# Side-chain replacements in a minibinder against a Bacteroidota four helix bundle protein

The target was a four helix bundle protein from Bacteroidota.

Target sequence: MRNFKELKIWQKGFQIAINCFRITETFPQQEKFGLALQINKSGVSIPSNIAEGSSRSSDKDYNRFIEIALGSSFELETQLLIAREVKYGNQELIGNTLAILTEEEKMITAFRETLTTAEKPQAKS

Starting binder sequence: DEYELNDDDYDAFKRFIKRMMKALEEKFNSDDDYDDEDEDDIEDEFEHFLKKNGFDPSDFKNKSPDDAFKFLEQFFPLYEEFLKKIRKRKKKK

Modelled complex:
Amino acid sequence: MRNFKELKIWQKGFQIAINCFRITETFPQQEKFGLALQINKSGVSIPSNIAEGSSRSSDKDYNRFIEIALGSSFELETQLLIAREVKYGNQELIGNTLAILTEEEKMITAFRETLTTAEKPQAKS
Amino acid sequence: DEYELNDDDYDAFKRFIKRMMKALEEKFNSDDDYDDEDEDDIEDEFEHFLKKNGFDPSDFKNKSPDDAFKFLEQFFPLYEEFLKKIRKRKKKK
């Protein structure tokens, strides 16, 4: 049984999600249905799917949830870049969160490879 | 430290929910043809919609960090679904 709280991908996903709520807190009111909603939705999806996948009995099932988390991280990266360009939210926190998100994407990709390389041919003798 | 929700983080989540509820009221009130009785019920209608779908926002306070994120992830699709429902109602008018 995996303890997802010990996974670095979950730990960084947790930081990212919290940062997103703080970033969007100061967005203009007209963005509550738009960019702010999208950022928080994508941010929460990363740690949620890593945790959900850890409850599954097979690496194949886990990989499905990790794939969702990775997609959410790319979506969030785009949304944070937009927020930075239009100067919404704390710009320093956006920059720090983007740095963490870039590392998260690399780490999720590497973690996903460990789940898919468990299949190896064994009949060679 | 950075792996645990603290009181400020829980307050941020609560403020987010409250802001989304307030935004529903403001969007509903921006119509050319105003009817205050319908808009007075929108927050109550959304709360019933959430509970009907098994989501009770008052439960958020006692969630562990991982459960809190799962709880919020269920919230977002329901909120979006409710927005579509309200927009269809206004278009028929």

All structures and binding outcomes described here were predicted by computation, and none was measured in an experiment.

## 1. E2→L

The replacement E2→L, in the binder's N-terminal loop, left the ranking about the same. Exchanging an acidic side chain for a hydrophobic one did not settle the binder's position on the target, which was uncertain both before and after. The starting design remained the parent sequence, the best design so far and the basis of the next trial.

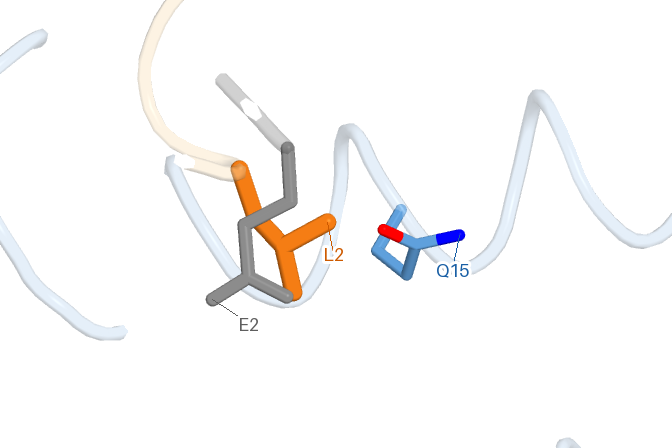
E2→L near target Q15, with the old side chain in gray, the new one in orange and the target in blue. Only one of the repeated predictions is pictured each time, with dashes for its possible hydrogen bonds; the description keeps to bonds found in a majority of the models.

## 2. F76→L

In binder helix 3, F76→L was disfavored by the calculation and discarded. Leucine preserved hydrophobicity but offered less surface than the aromatic ring. That may have mattered, although neither model was reliable enough to identify a lost contact.

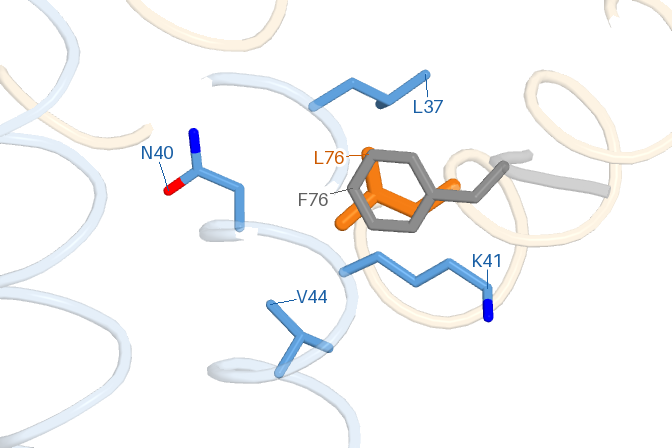
F76→L beside target L37, N40, K41 and V44.

## 3. E73→S

E73→S, also in helix 3, ranked lower than the parent sequence and was dropped. Serine removed a charge and is less suited to helices than glutamate, but without a dependable binding geometry the cause remained open.

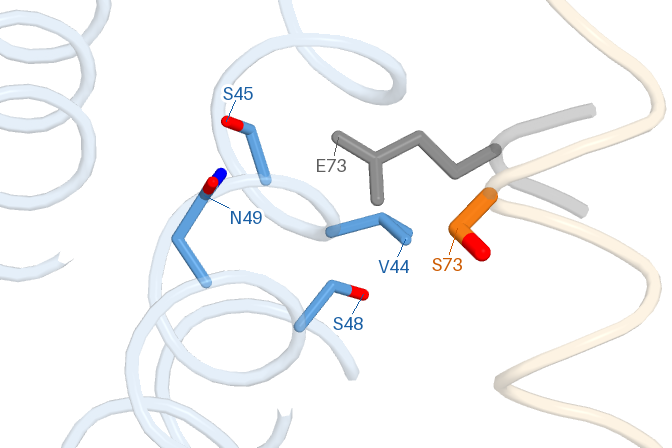
E73→S with target V44, S45, S48 and N49.

## 4. Y3→I + Y79→G

Together, Y3→I + Y79→G were predicted to impair binding, and neither was kept. The binder lost one aromatic ring from its loop and another from helix 3, where glycine may also have loosened the backbone. Its placement stayed uncertain, and the two effects could not be separated.

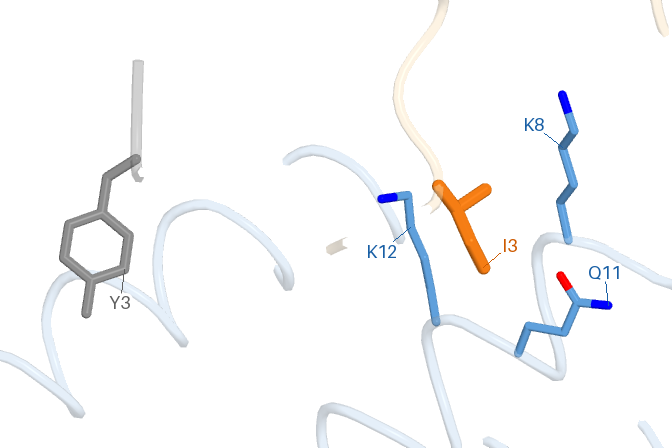
Y3→I near target K8, Q11 and K12, with the old binder superimposed on the new pose.

## 5. A23→S

A23→S, in binder helix 1, was predicted to be harmless but brought no gain. The added hydroxyl group left the complex poorly defined, and the parent sequence stood.

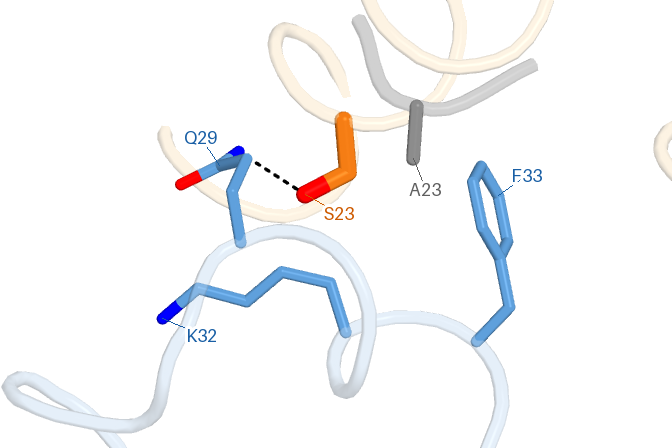
A23→S beside target Q29, K32 and F33.

## 6. L24→I

At the next position in helix 1, L24→I made little difference and was not adopted. It moved a branch point while conserving size and hydrophobicity, and the binder still had no clear placement.

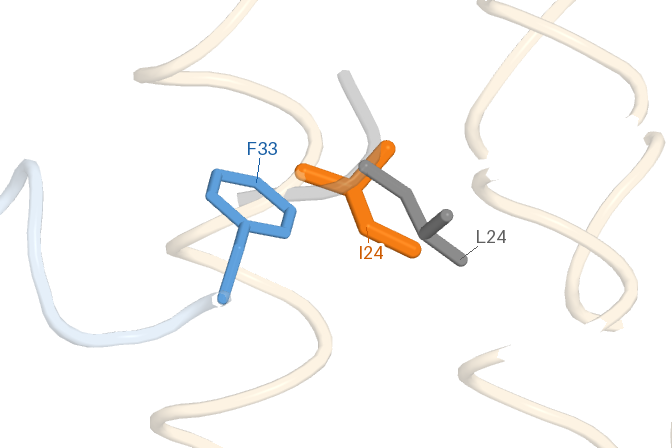
L24→I with target F33.

## 7. E73→T

The calculation disfavored E73→T, so the parent sequence was retained. Like serine, threonine put a short, neutral hydroxyl side chain into helix 3. The two results suggested that the acidic group was useful, though no trustworthy contacts were available to confirm it.

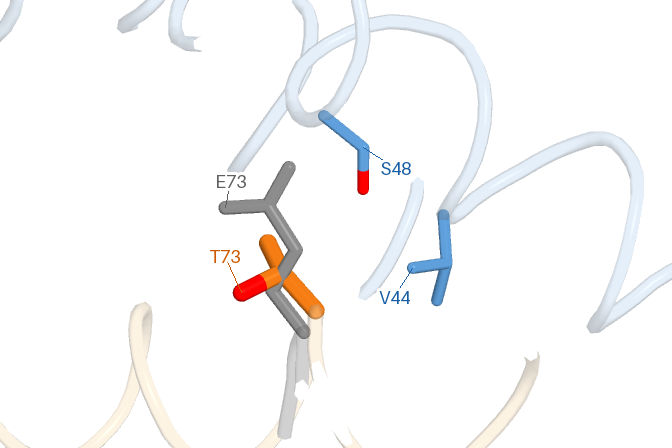
E73→T near target V44 and S48, with the old binder overlaid on the new pose.

## 8. R15→P

R15→P was predicted to be harmful and was rejected. Proline lacks the backbone amide hydrogen needed within a helix, so it may have distorted binder helix 1 as well as removing a positive charge. The models were too uncertain to distinguish these explanations.

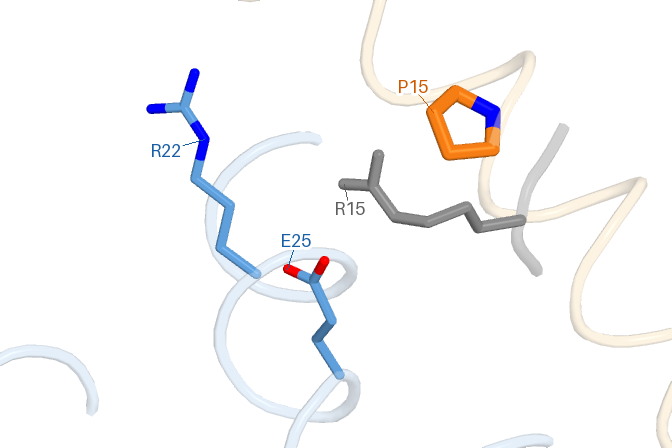
R15→P beside target R22 and E25.

## 9. A12→L

A12→L, in helix 1, was predicted to improve binding greatly, and the variant became the parent sequence. For the first time the binder took up a well-defined position, with its L12 resting against target F21 and R22. Leucine probably covered the phenylalanine ring and the aliphatic part of the arginine in a way that alanine's methyl group could not, giving the helix a hydrophobic anchor.

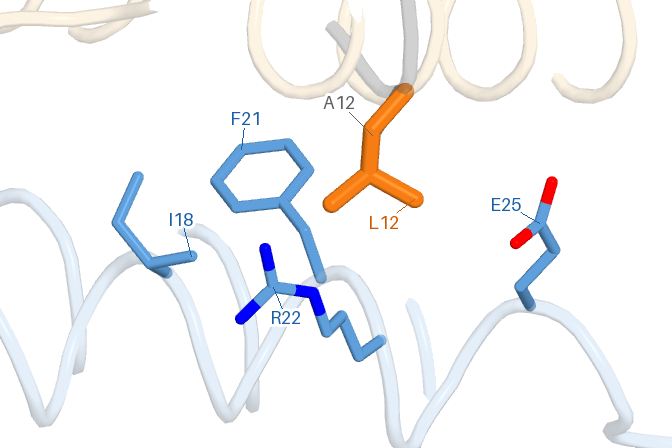
A12→L among target I18, F21, R22 and E25.

## 10. Y3→F

Y3→F ranked about level with the new parent sequence and was not carried forward. Either ring at this loop position lay against target W10, Q11 and F14, suggesting that the tyrosine hydroxyl contributed little. An additional contact between binder E73 and target V44 brought no evident benefit.

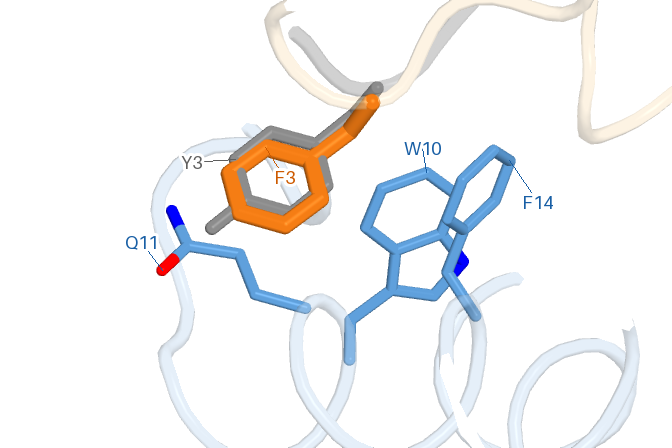
Y3→F with target W10, Q11 and F14.

## 11. E2→M + L12→F

The pair E2→M + L12→F ranked far lower and was discarded. In the parent sequence, binder E2 had no persistent partner on the target, whereas L12 met target F21 and R22. After the replacements, the binder could no longer be placed reliably. A rigid ring fitting poorly in leucine's place was the likelier cause, although this trial did not isolate it.

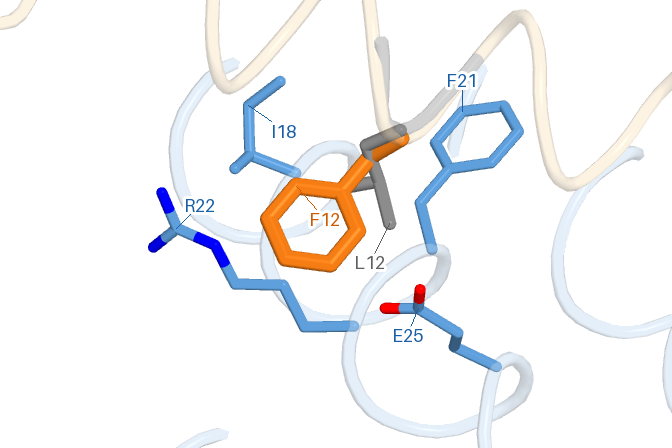
L12→F among target I18, F21, R22 and E25.

## 12. Y3→W + E73→D

Y3→W + E73→D was favored by the calculation, and both replacements entered the parent sequence. Binder W3 kept the loop's contacts with target W10, Q11 and F14, presenting a broader ring to this largely aromatic patch. In helix 3, E73 had formed a hydrogen bond to target S48, while the shorter D73 kept the charge and sat against target S45 and S48.

Elsewhere, binder E4 gained a salt bridge to target K5 and binder F16 reached target A36 and L37, while binder M20 parted from target K32. The gain could have come from either replacement, perhaps through this wider adjustment.

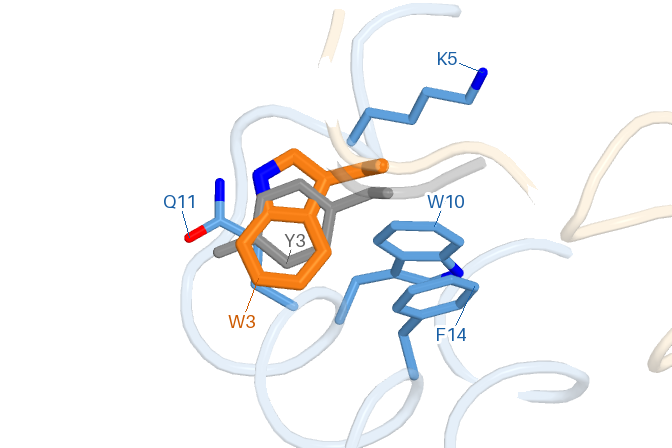
Y3→W beside target K5, W10, Q11 and F14.

## 13. E26→A + E80→N

E26→A + E80→N was predicted to impair binding severely and was rejected. In helix 1, E26 had only grazed target Q29, and alanine made no lasting contact. In helix 3, E80 had lain against target L37 and K41 and formed a salt bridge with the lysine, whereas the shorter, neutral asparagine merely brushed L37.

Binder D9 also lost its packing with target I18, and binder F16 with target A36 and L37, although binder M20 regained target K32. Loss of the salt bridge was a plausible main cause, but neither replacement was tested alone.

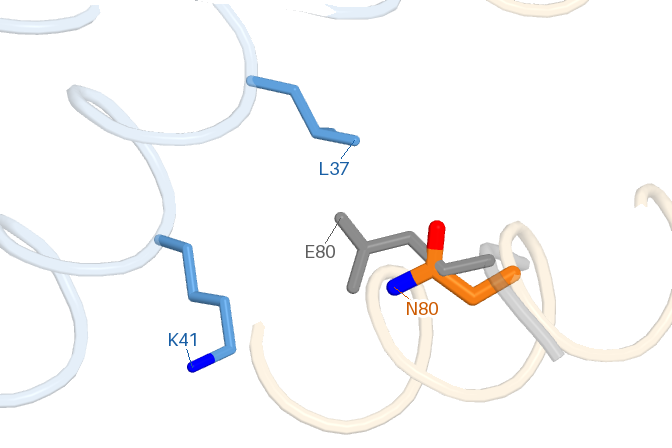
E80→N with target L37 and K41.

## 14. D9→E

D9→E, in helix 1, was strongly disfavored and was not kept. Aspartate had contacted target I18 while pairing with target R22. Glutamate, longer by one methylene group, met target F14 and I18 but made no such salt bridge. The bridge from binder E4 to target K5 also disappeared, as did the contacts of binder F16 with target L37 and binder F69 with target S48. The position of the charge thus seemed to matter as well as its sign.

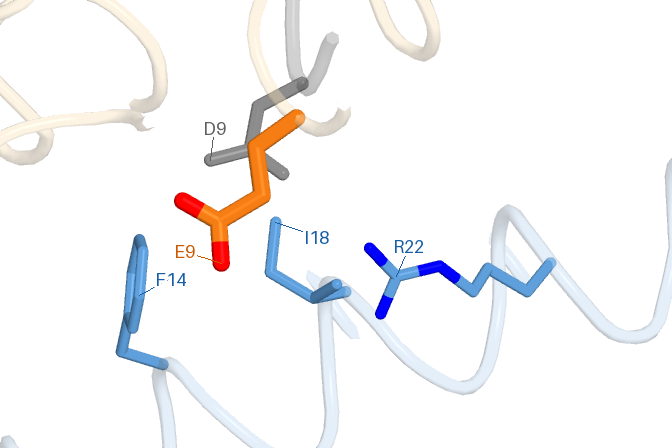
D9→E near target F14, I18 and R22.

## 15. A23→L + F69→Y

With A23→L + F69→Y, the design ranked far below the parent sequence, which stayed in place. Binder A23 had touched target F33, while F69, in helix 3, had nestled among target F14, A17, V44, P47 and S48. The variant had no dependable binding geometry. A hydroxyl group may have been difficult to bury in that mostly nonpolar site, but crowding by the larger leucine could not be excluded.

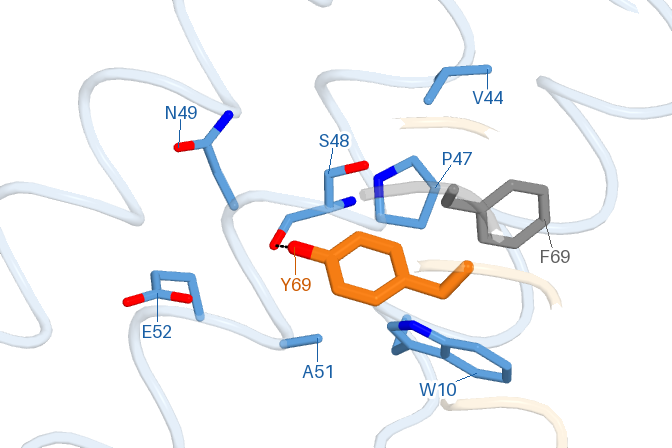
F69→Y with target residues including W10, V44, P47 and S48.

## 16. F13→I

F13→I, in helix 1, was predicted to be roughly neutral, and phenylalanine was retained. The ring had spanned target I18 and F21, whereas isoleucine reached only F21. A smaller hydrophobic side chain therefore appeared sufficient here.

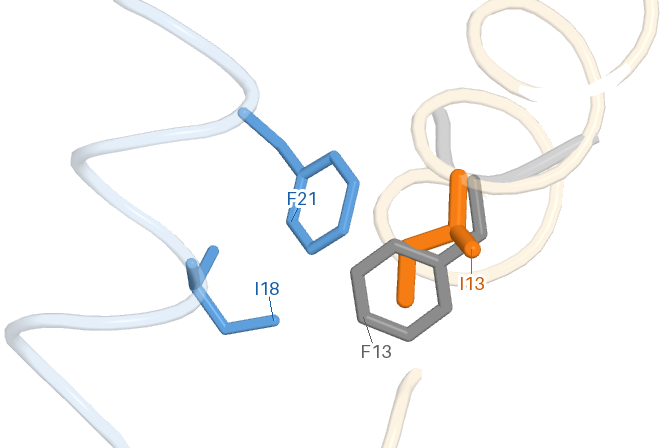
F13→I beside target I18 and F21.

## 17. A23→D + D66→K

A23→D + D66→K was predicted to be helpful, and this variant became the parent sequence. In helix 1, D23 maintained alanine's contact with target F33. In helix 3, D66 had touched target F4, and the longer lysine extended to target A51 as well, while binder P65 lost contact with target K5. Neither new residue formed a salt bridge to the target. Lysine's greater reach offered one explanation, but the benefit could be assigned only to the pair.

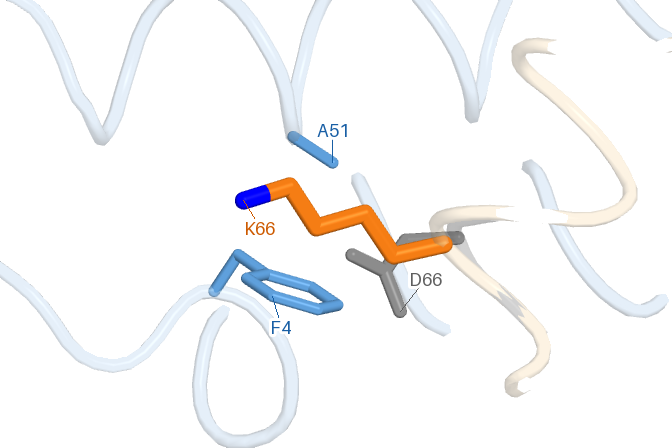
D66→K with target F4 and A51.

## 18. F16→Y + P65→S

F16→Y + P65→S ranked lower and was set aside. In helix 1, F16 had contacted target F21, A36, L37 and N40. Tyrosine stayed against F21 and A36 and hydrogen-bonded to the target backbone at K32 and L37, but gave up the packing with L37 and N40. In helix 3, serine preserved proline's contacts with target W10 and F14. The new hydrogen bonds may have failed to repay the lost packing, or proline's rigidity and nonpolar ring may have been missed.

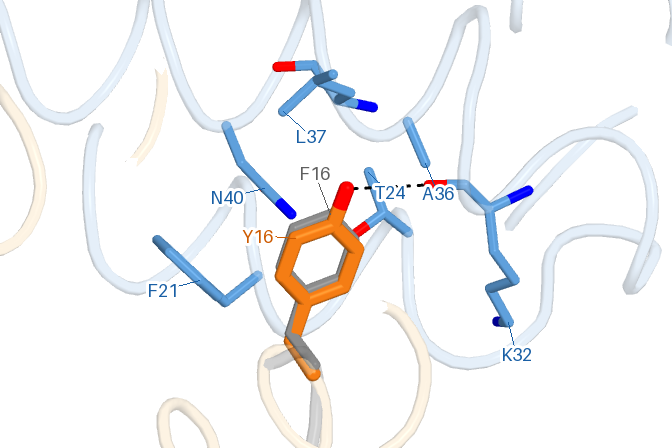
F16→Y among target F21, T24, K32, A36, L37 and N40.

## The final design and the target's preferences

The best design overall came from trial 17. It carried Y3→W + A12→L + A23→D + D66→K + E73→D, ranked far higher than the starting design and had a confidently predicted interface.

Final binder sequence: DEWELNDDDYDLFKRFIKRMMKDLEEKFNSDDDYDDEDEDDIEDEFEHFLKKNGFDPSDFKNKSPKDAFKFLDQFFPLYEEFLKKIRKRKKKK

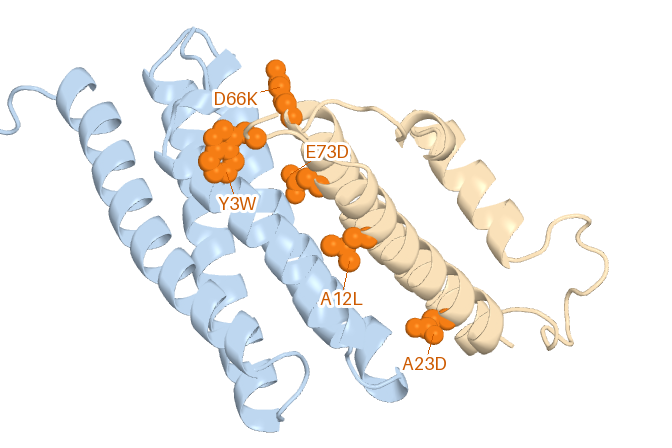
The final complex, with the target in pale blue, the binder in pale orange and the side chains that differ from the start as orange spheres.

The predictions favored a hydrophobic face built from two binder helices. From helix 1, L12, F13 and F16 gathered around target F21, and leucine at position 12 was the only replacement shown to help on its own. From helix 3, F69, L72 and F76 met target V44, and Y79 covered target F33 and L37. An aromatic residue at binder position 3 suited the patch around target W10 and F14.

Around this face, the predictions favored complementary charges of suitable length, particularly aspartate at binder position 9 for target R22 and probably glutamate at position 80 for target K41. Binder R15 and R19 paired with target E25, binder E4 with target K5, and binder K70 with target E52. An acidic residue was preferred at binder position 73, where aspartate hydrogen-bonded to target S48 in the final model. Binder W3 with D73, and D23 with K66, were supported only as pairs.

The calculations argued against lengthening binder D9, placing proline at position 15, reducing F76 to leucine, or using serine or threonine at position 73. Less directly, the paired trials cautioned against phenylalanine at position 12, tyrosine at 16 or 69, glycine at 79 and asparagine at 80.